A helical minibinder against an outer membrane beta-barrel protein

The starting design is an 82-residue minibinder whose two helices lie against the strands and neighboring loops of its target, an outer membrane protein beta-barrel domain-containing protein from Burkholderiales, possibly shown as a single domain. All the structures and effects described here come from computation, and none has been checked by experiment.

Target sequence: MNVRKISAVLIFLFSSACAHAEGKEFAPLDYATLGVWANTPLGVSARVGLAIPTGNDSAVTVGNEFGLYGSKQFVGYRVAAKGHGVFWGGVDLARWKTRSNPWLADGHTEYYGVEAQVIIFRAGLMFPKGDGHHPRLSLGAGFGF

Starting binder: GPRSEREQRRQLAREERKTLAAFFALAMAMLKRTKKKIKKAKKKIKKNNSKEDREYLAYLKTKKQFIKIVAKMMLELMAALQ

Predicted complex (target, then binder):
């Protein structure tokens, strides 16, 4: 099975799963994870990506956060309190890339790790890629889903 | 050397700005789509006003506001990262 066939199968399976979960045809622009955060190391950051439904009140999330002092790529899992698609908490696997003057982390450094969110709070463990750097905590508060 | 590292940092910064621009375009497309769905949801409520439809409309309005805030922050960030 070549790469094109594998990709087509994955896209079809993903689309079918989303349609089944929602009872509608897949429209990826209808599913979003969004937020505004004040956090280490990025500073004030904007979260934007897709929130792919996986059950009644849950979703896999994938996307980016863009902050003044760096950026973050994430893939995660979210749960909702009421089934409105407003997710109250979850976990992410993340990759942070810092620029100059990040909050409580080394500049121009790549970290990878995990992060958890509960309502307006988030906390994570960041492990550096490369020598001469130490693990860091990511702490933040904000709002979004 | 130090000059090679500086050029690598400049290239990475340019790529980050391109990624930011792409996600801004995605956010604007989501906004346009959400506005269309709000219009359709209001029409549906006029014909058959149910609790589920009212809750969906409230969700769409909330999503619209968050997209607007995120997009504004992304524009401000693009300006700051020049």
């Amino acid at each position: 099975m070549n790469v094109r066939k594998i990709s087509a199968v994955l896209i079809f399976l993903f689309s079918s799963a989303c349609a089944h979960a929602e009872g509608k045809e897949f429209a990826p622009l209808d599913y979003a994870t969004l937020g505004v955060w004040a956090n280490t190391p990025l500073g004030v950051s904007a979260r934007v990506g897709l929130a792919i439904p996986t059950g009644n009140d849950s979703a896999v999330t994938v996307g980016n956060e863009f902050g003044l002092y760096g950026s973050k790529q994430f893939v995660g899992y979210r749960v909702a309190a009421k089934g409105h698609g407003v997710f109250w908490g979850g976990v992410d696997l993340a990759r942070w890339k810092t620029r100059s003057n990040p909050w409580l982390a080394d500049g121009h450094t790549e970290y990878y790790g995990v992060e958890a969110q509960v309502i307006i709070f988030r906390a994570g463990l960041m492990f550096p890629k490369g020598d001469g750097h130490h693990p860091r905590l990511s702490l933040g508060a904000g709002f979004g889903f | 050397g130090p000059r090679s590292e500086r050029e690598q940092r400049r290239q990475l910064a340019r790529e980050e700005r391109k990624t930011l621009a792409a996600f801004f375009a995605l956010a604007m497309a989501m906004l346009k789509r959400t506005k269309k769905k709000i219009k359709k949801a209001k029409k549906k409520i006029k014909k058959n006003n149910s609790k589920e439809d009212r809750e969906y409309l409230a969700y769409l309005k909330t999503k619209k506001q968050f997209i607007k805030i995120v997009a504004k922050m992304m524009l401000e960030l693009m300006a700051a990262l020049q």

The middle of the interface is largely hydrophobic. On the binder's first helix, T19, L20 and F23 gather around target F66. On the second, M73, M74 and L77 cover nearby strands, while the binder's own F66 meets target L34, F143 and F145. Toward the edges, binder E16 forms a salt bridge with target R99, and binder R33 and K37 pair with target D30. Every change below is made in the binder.

What happens if the starting design receives L20K, F23L, F66L and I67T?

Prediction: Binding is expected to weaken sharply, and no reliable pose emerges. Binder L20 and F23 originally cover target F66, while binder F66 and I67 meet target L34. Adding a charge and shrinking the other side chains probably erodes both hydrophobic patches, though no single change can be blamed.

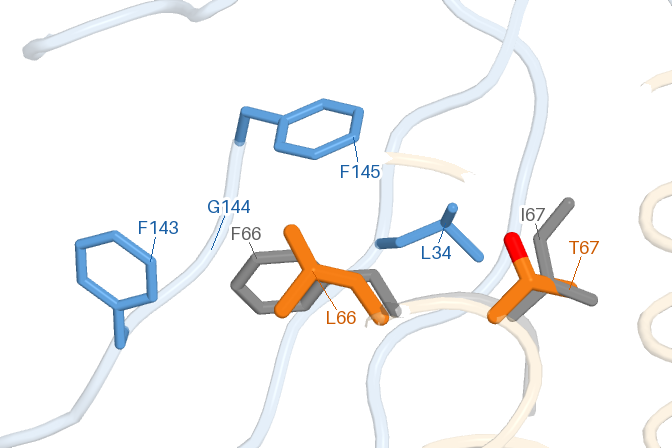
F66L and I67T, laid onto the earlier pose near target L34, F143 and F145, with old side chains gray, new ones orange and target residues blue. Here and below, any dashes link polar atoms that lie close in one sampled model; the discussion ignores those that don't recur across predictions.

How does the combination R9H, T19Y, F23R and M74W fare?

Prediction: It is expected to hurt badly, leaving the binder's placement uncertain. Binder R9 starts against target H108, and the other three positions against target F66. Arginine at 23 would bring charge into an oily patch, and the larger rings at 19 and 74 might crowd it.

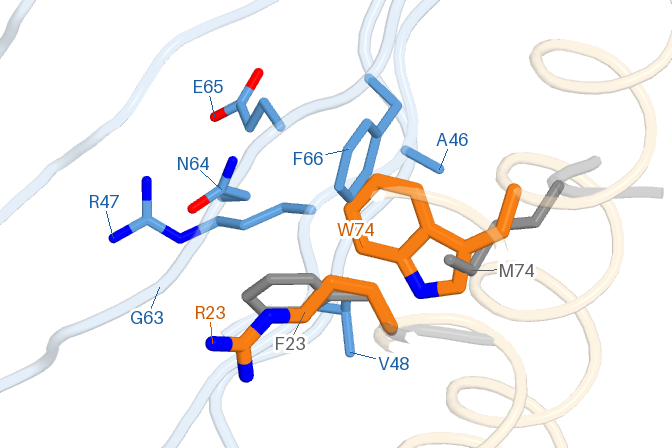
F23R and M74W, laid onto the earlier pose near target V48, N64 and F66.

What about E16A, L20D, Y59R and I69N?

Prediction: This set is predicted to weaken binding. The pose shifts, A16 loses the salt bridge to target R99, and D20 gives up leucine's contact with target F66. Binder R59 reaches target G83 and G85 as well as H84, and N69 meets target F143, but these gains apparently fail to cover the losses.

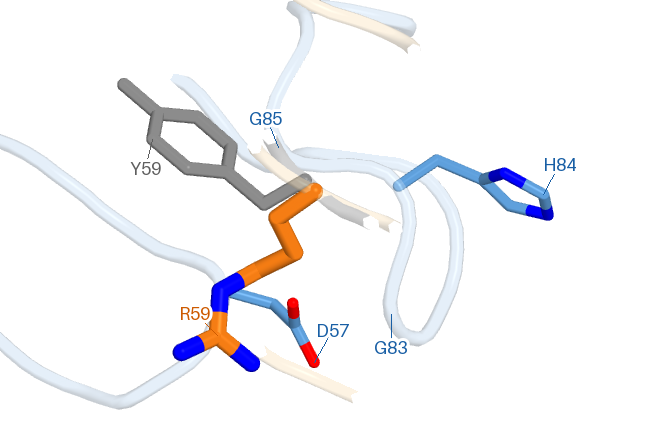
Y59R near target G83, H84 and G85, with the old binder laid onto the new pose.

Where do R9V, E16Q, Y56H and V70I lead?

Prediction: A large loss of binding is expected, with no dependable pose. The changes remove the arginine beside target H108 and the charge that pairs with target R99. Binder Y56 has no lasting contact to lose, and V70 only grazes the strands around target L34 and V36. The cause remains unresolved.

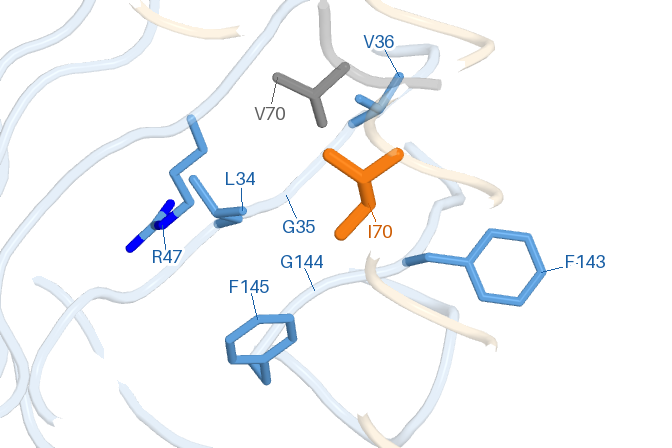
V70I near target L34, G35 and V36.

Does E5P, early in the first helix, make a difference?

Prediction: Binding is expected to stay about the same. Neither side chain holds a steady contact with the target, and proline is often tolerated near the start of a helix. The change is not kept.

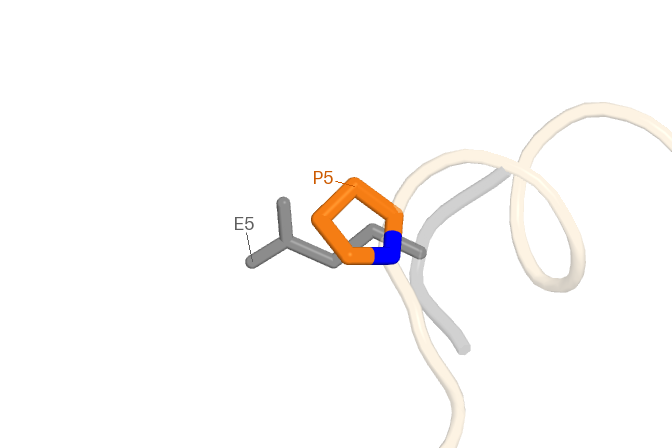
E5P, with no target residue close enough to be drawn.

And M74N alone, on the second helix?

Prediction: This one change is predicted to weaken binding greatly. Methionine rests against target V48 and F66, and with asparagine there is no trustworthy pose. A short polar amide is probably a poor substitute for a flexible hydrophobic chain on this surface.

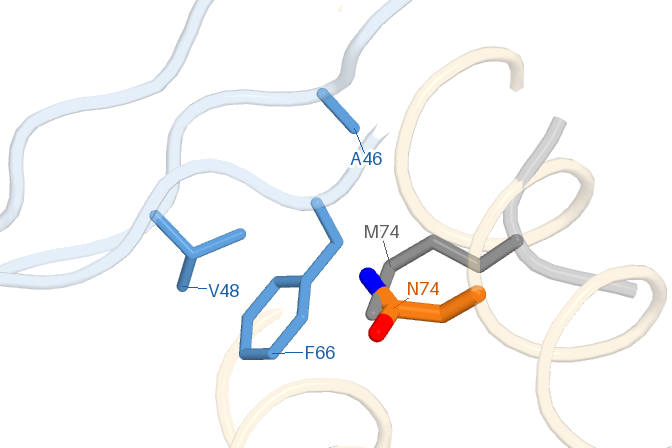
M74N near target A46, V48 and F66.

What follows from E16R, F23Y, R33M and M73Y?

Prediction: Together they are expected to hurt severely, and no convincing pose is found. The binder loses the charges that pair with target R99 and D30. It also adds a hydroxyl to the ring beside target V48 and F66, and a bulky ring where M73 meets target V36. Any of these could contribute.

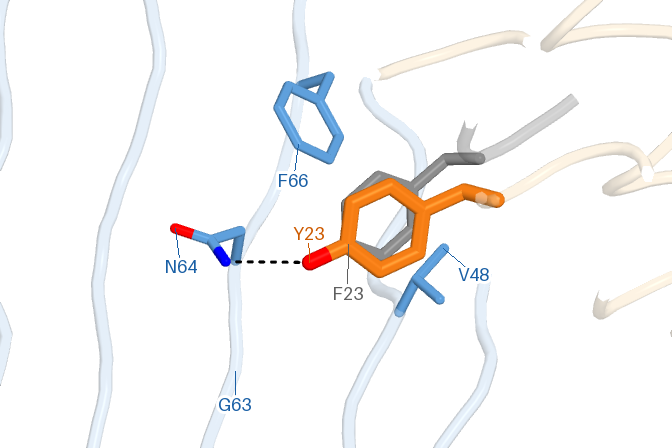
F23Y near target V48, N64 and F66.

How does the starting design respond to L12E, E16Y, T19N and A80N?

Prediction: These changes are expected to help, and the candidate becomes the best design so far. Y16 trades the salt bridge for packing against target F66, G70, S71 and R99, plus a hydrogen bond to the backbone of target G67. Binder E12 hydrogen-bonds to target H108, where leucine had no steady contact, and binder E15 now pairs with target K97. N19 still meets target F66, and N80 still only brushes target L68. Tyrosine plausibly suits this mixed surface, although the four changes share the credit.

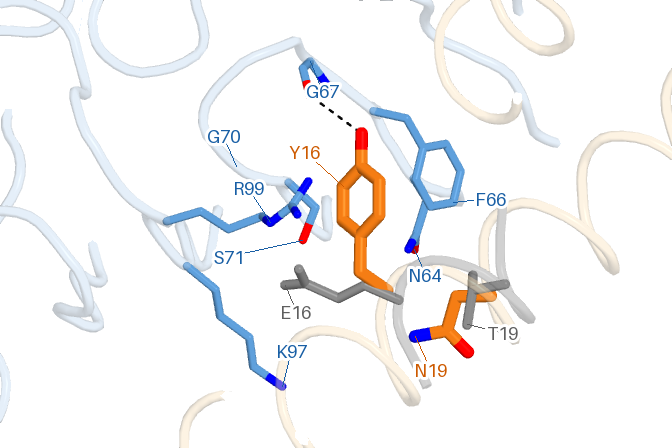
E16Y and T19N near target F66, G67, S71 and R99.

On this new background, what does K37R do?

Prediction: Little change in binding is expected, so lysine stays. Arginine preserves the salt bridge to target D30 and adds one to target E25. Either positive side chain seems adequate, and the extra pairing brings no evident benefit.

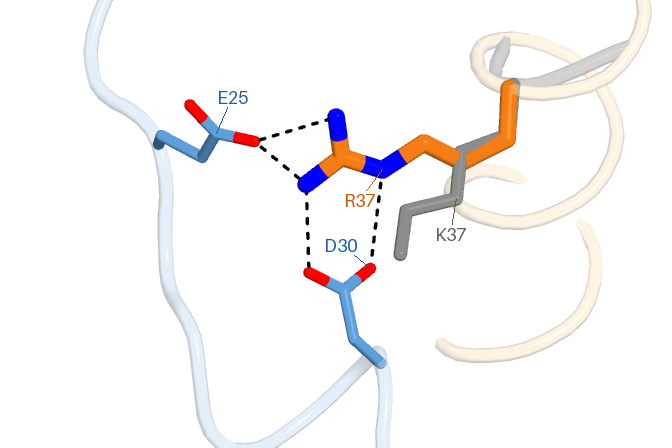
K37R near target E25 and D30, with the old binder laid onto the new pose.

What if N19Y, M30N, R33Y and V70Y come together?

Prediction: The combination is expected to hurt. Y19 and Y70 touch more of the target, with Y70 spanning target L34 to V36. However, N30 largely loses methionine's packing on target L29 and A32, and Y33 replaces the salt bridge to target D30 with a hydrogen bond. The pose moves, and binder R9 and E12 let go of target H108. Bigger side chains need not mean a better fit.

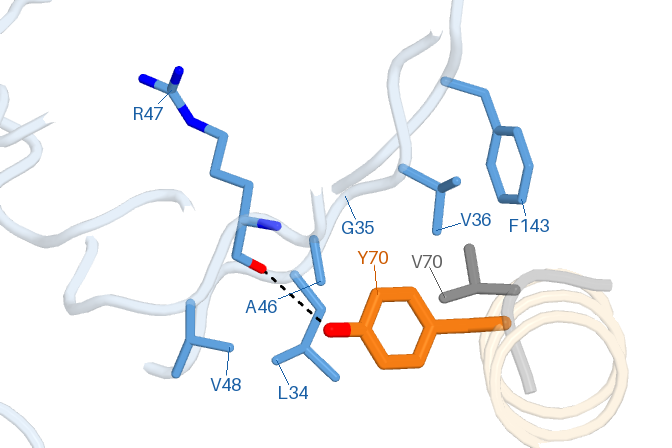
V70Y near target L34, G35 and V36, with the old binder laid onto the new pose.

What is the effect of L20Y by itself?

Prediction: Binding is predicted to weaken markedly. Tyrosine keeps leucine's contact with target F66 and adds a hydrogen bond to the backbone of target G67. Yet the binder shifts, Y16 comes off target F66, and R9 leaves target H108. The larger ring may gain its own contacts at its neighbors' expense.

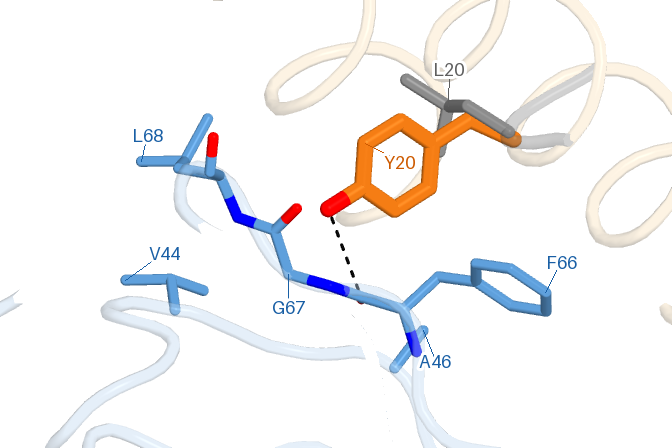
L20Y near target F66, G67 and L68, with the old binder laid onto the new pose.

And Y16L, one helical turn earlier?

Prediction: This too is expected to hurt greatly. Leucine packs against target F66, G67 and L68, but loses the contacts with target G70, S71 and R99 and cannot make tyrosine's side-chain hydrogen bond. The pose shifts as well. Because this change stands alone, it suggests that position 16 needs tyrosine's reach or polar tip as well as hydrophobic surface.

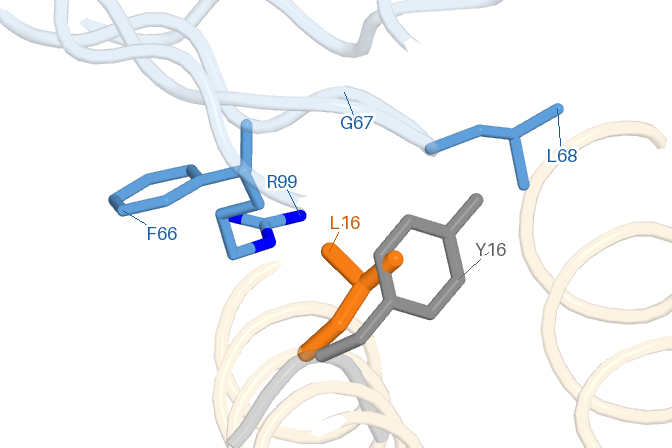
Y16L near target F66, L68 and R99, with the old binder laid onto the new pose.

What does reversing a charge with R9D do?

Prediction: It is predicted to strengthen binding, and it is carried forward. Arginine contacts target H108, whereas aspartate hydrogen-bonds to target S100 and makes a backbone hydrogen bond with target R99. In the adjusted pose, binder E12 turns from target H108 to a salt bridge with target R99. The E15 salt bridge and Y16's bond to target G67 are lost, but an acidic stretch of helix seems a better match for the target's arginine.

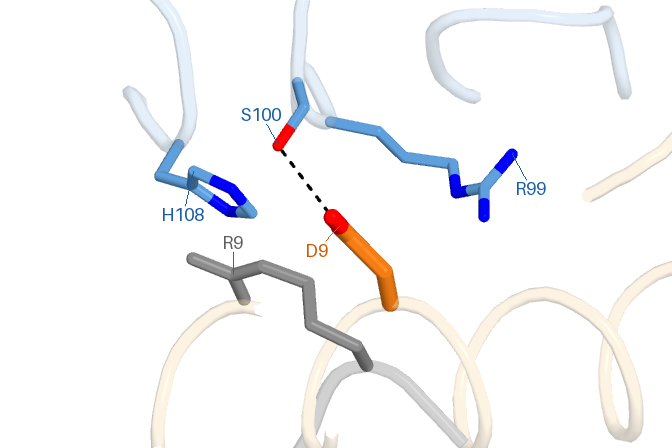
R9D near target R99, S100 and H108, with the old binder laid onto the new pose.

With D9 in place, how do L20W, A29T, M30R and Q82K fare?

Prediction: A steep drop in binding is expected. W20 leaves target F66 for target V36, S45 and A46. Binder T29 keeps alanine's contact, and R30 hydrogen-bonds to the backbone of target L29 and A32, where methionine packed. In the shifted pose, both 9 and 82 lose their backbone bonds to target R99. A large ring at 20 may again be disruptive, though it is not isolated here.

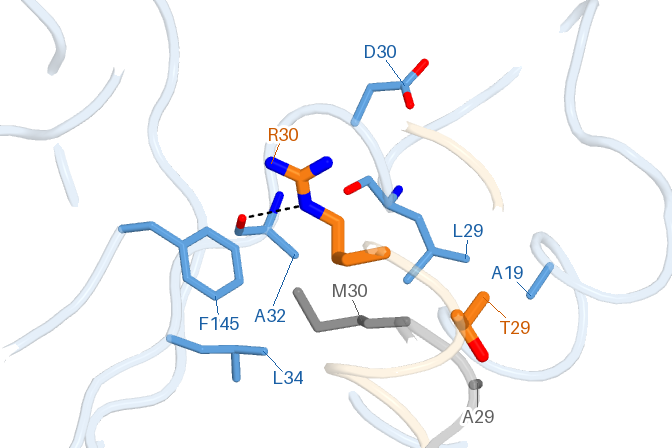
M30R and A29T near target L29, D30 and A32.

What comes of E12K, K18H, F66I and I67L?

Prediction: These changes are predicted to weaken binding. K12 still touches target R99 but turns a salt bridge into a meeting of like charges. Binder I66 loses target F143, L67 moves from target L34 to F145, and position 18 stays clear of the target. The pose shifts, and the lost charge pairing and altered packing may both matter.

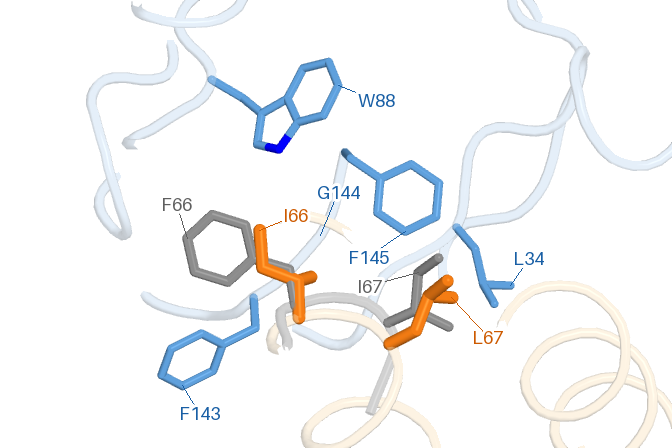
F66I and I67L near target L34, F143 and F145, with the old binder laid onto the new pose.

How about A25T, F66M, M73V and E76W?

Prediction: This set is expected to help, and it becomes the best design so far. W76 packs against target V44 and L68, where glutamate had no steady partner. Binder M66 retains target F143 and F145 and adds V86, V73 keeps methionine's contact with target V36, and position 25 remains out of contact. Wider hydrophobic coverage is a plausible explanation, but no one change can claim the gain.

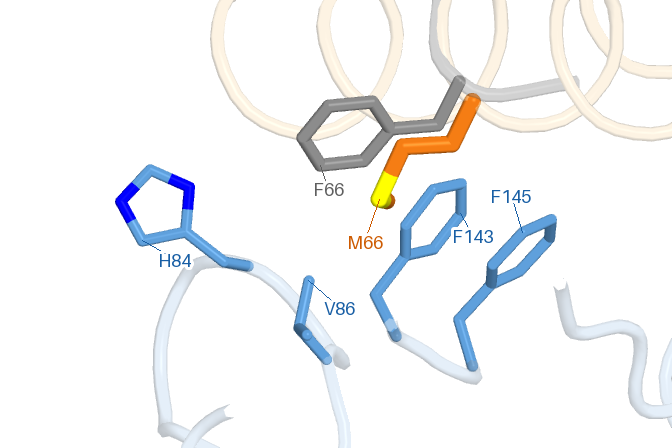
F66M near target V86, F143 and F145.

What happens when N19G removes a side chain altogether?

Prediction: Binding is expected to be essentially unchanged, and asparagine is retained. Glycine gives up most of the contact with target F66, suggesting that this neighbor of binder L20 contributes little.

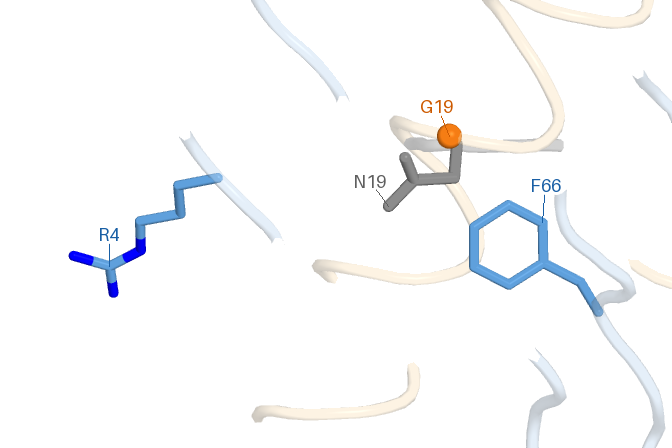
N19G near target R4 and F66.

What results from D9R, N19V, V73M and W76E?

Prediction: Binding is predicted to weaken substantially. R9 loses aspartate's bonds to target R99 and S100 and only skims target N101, while E76 gives up tryptophan's packing on target V44 and L68. Binder V19 still meets target F66, and M73 adds target F143 in a shifted pose. The result fits useful roles for D9 and W76 without separating them.

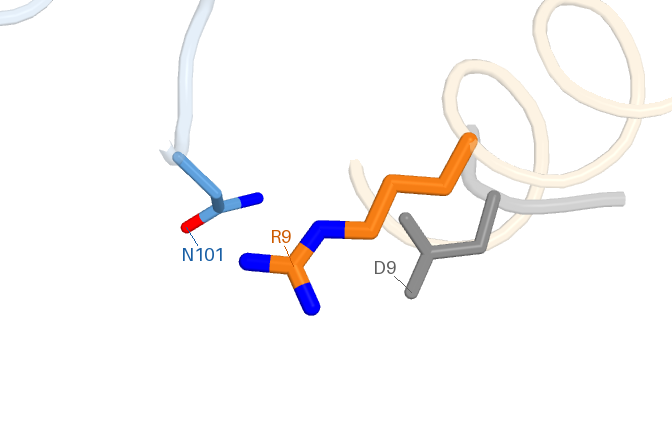
D9R near target N101, with the old binder laid onto the new pose.

The best design overall carries R9D, L12E, E16Y, T19N, A25T, F66M, M73V, E76W and A80N. It is predicted to bind much more strongly than the start, with a confidently modelled interface.

Final binder: GPRSEREQDRQEAREYRKNLAAFFTLAMAMLKRTKKKIKKAKKKIKKNNSKEDREYLAYLKTKKQMIKIVAKVMLWLMANLQ

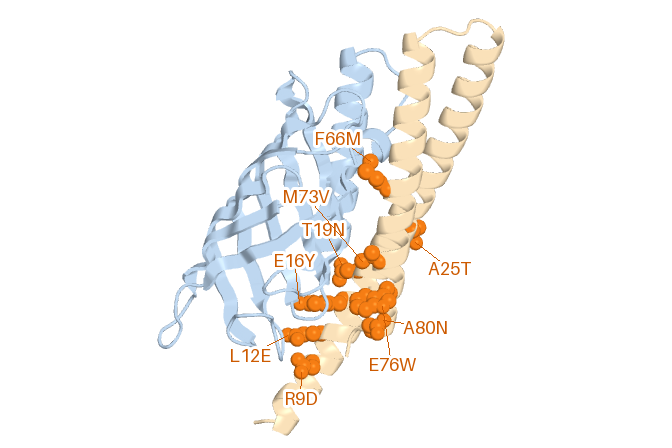
The whole final complex, with the target pale blue, the binder pale orange and side chains that differ from the start as orange spheres.

What does this target want from a binder? The predictions favor a broad hydrophobic face with well-matched polar edges. Single changes give the clearest support: tyrosine at binder position 16, spanning target F66, S71 and R99; leucine at 20, against target F66; methionine at 74, over the strands; and aspartate at 9, beside target R99 and S100.

With less direct evidence, they favor an acid at binder position 12 for target R99, positive side chains at 33 and 37 for target D30, and hydrophobic packing from binder F23, M30, M66, I67, V70, V73, W76 and L77. Binder positions 5 and 19 tolerate the single changes tried. The things to avoid are charged or short polar groups in the hydrophobic center, large rings at 20, positive charge facing target R99, and extra contacts that come at the cost of the surrounding fit.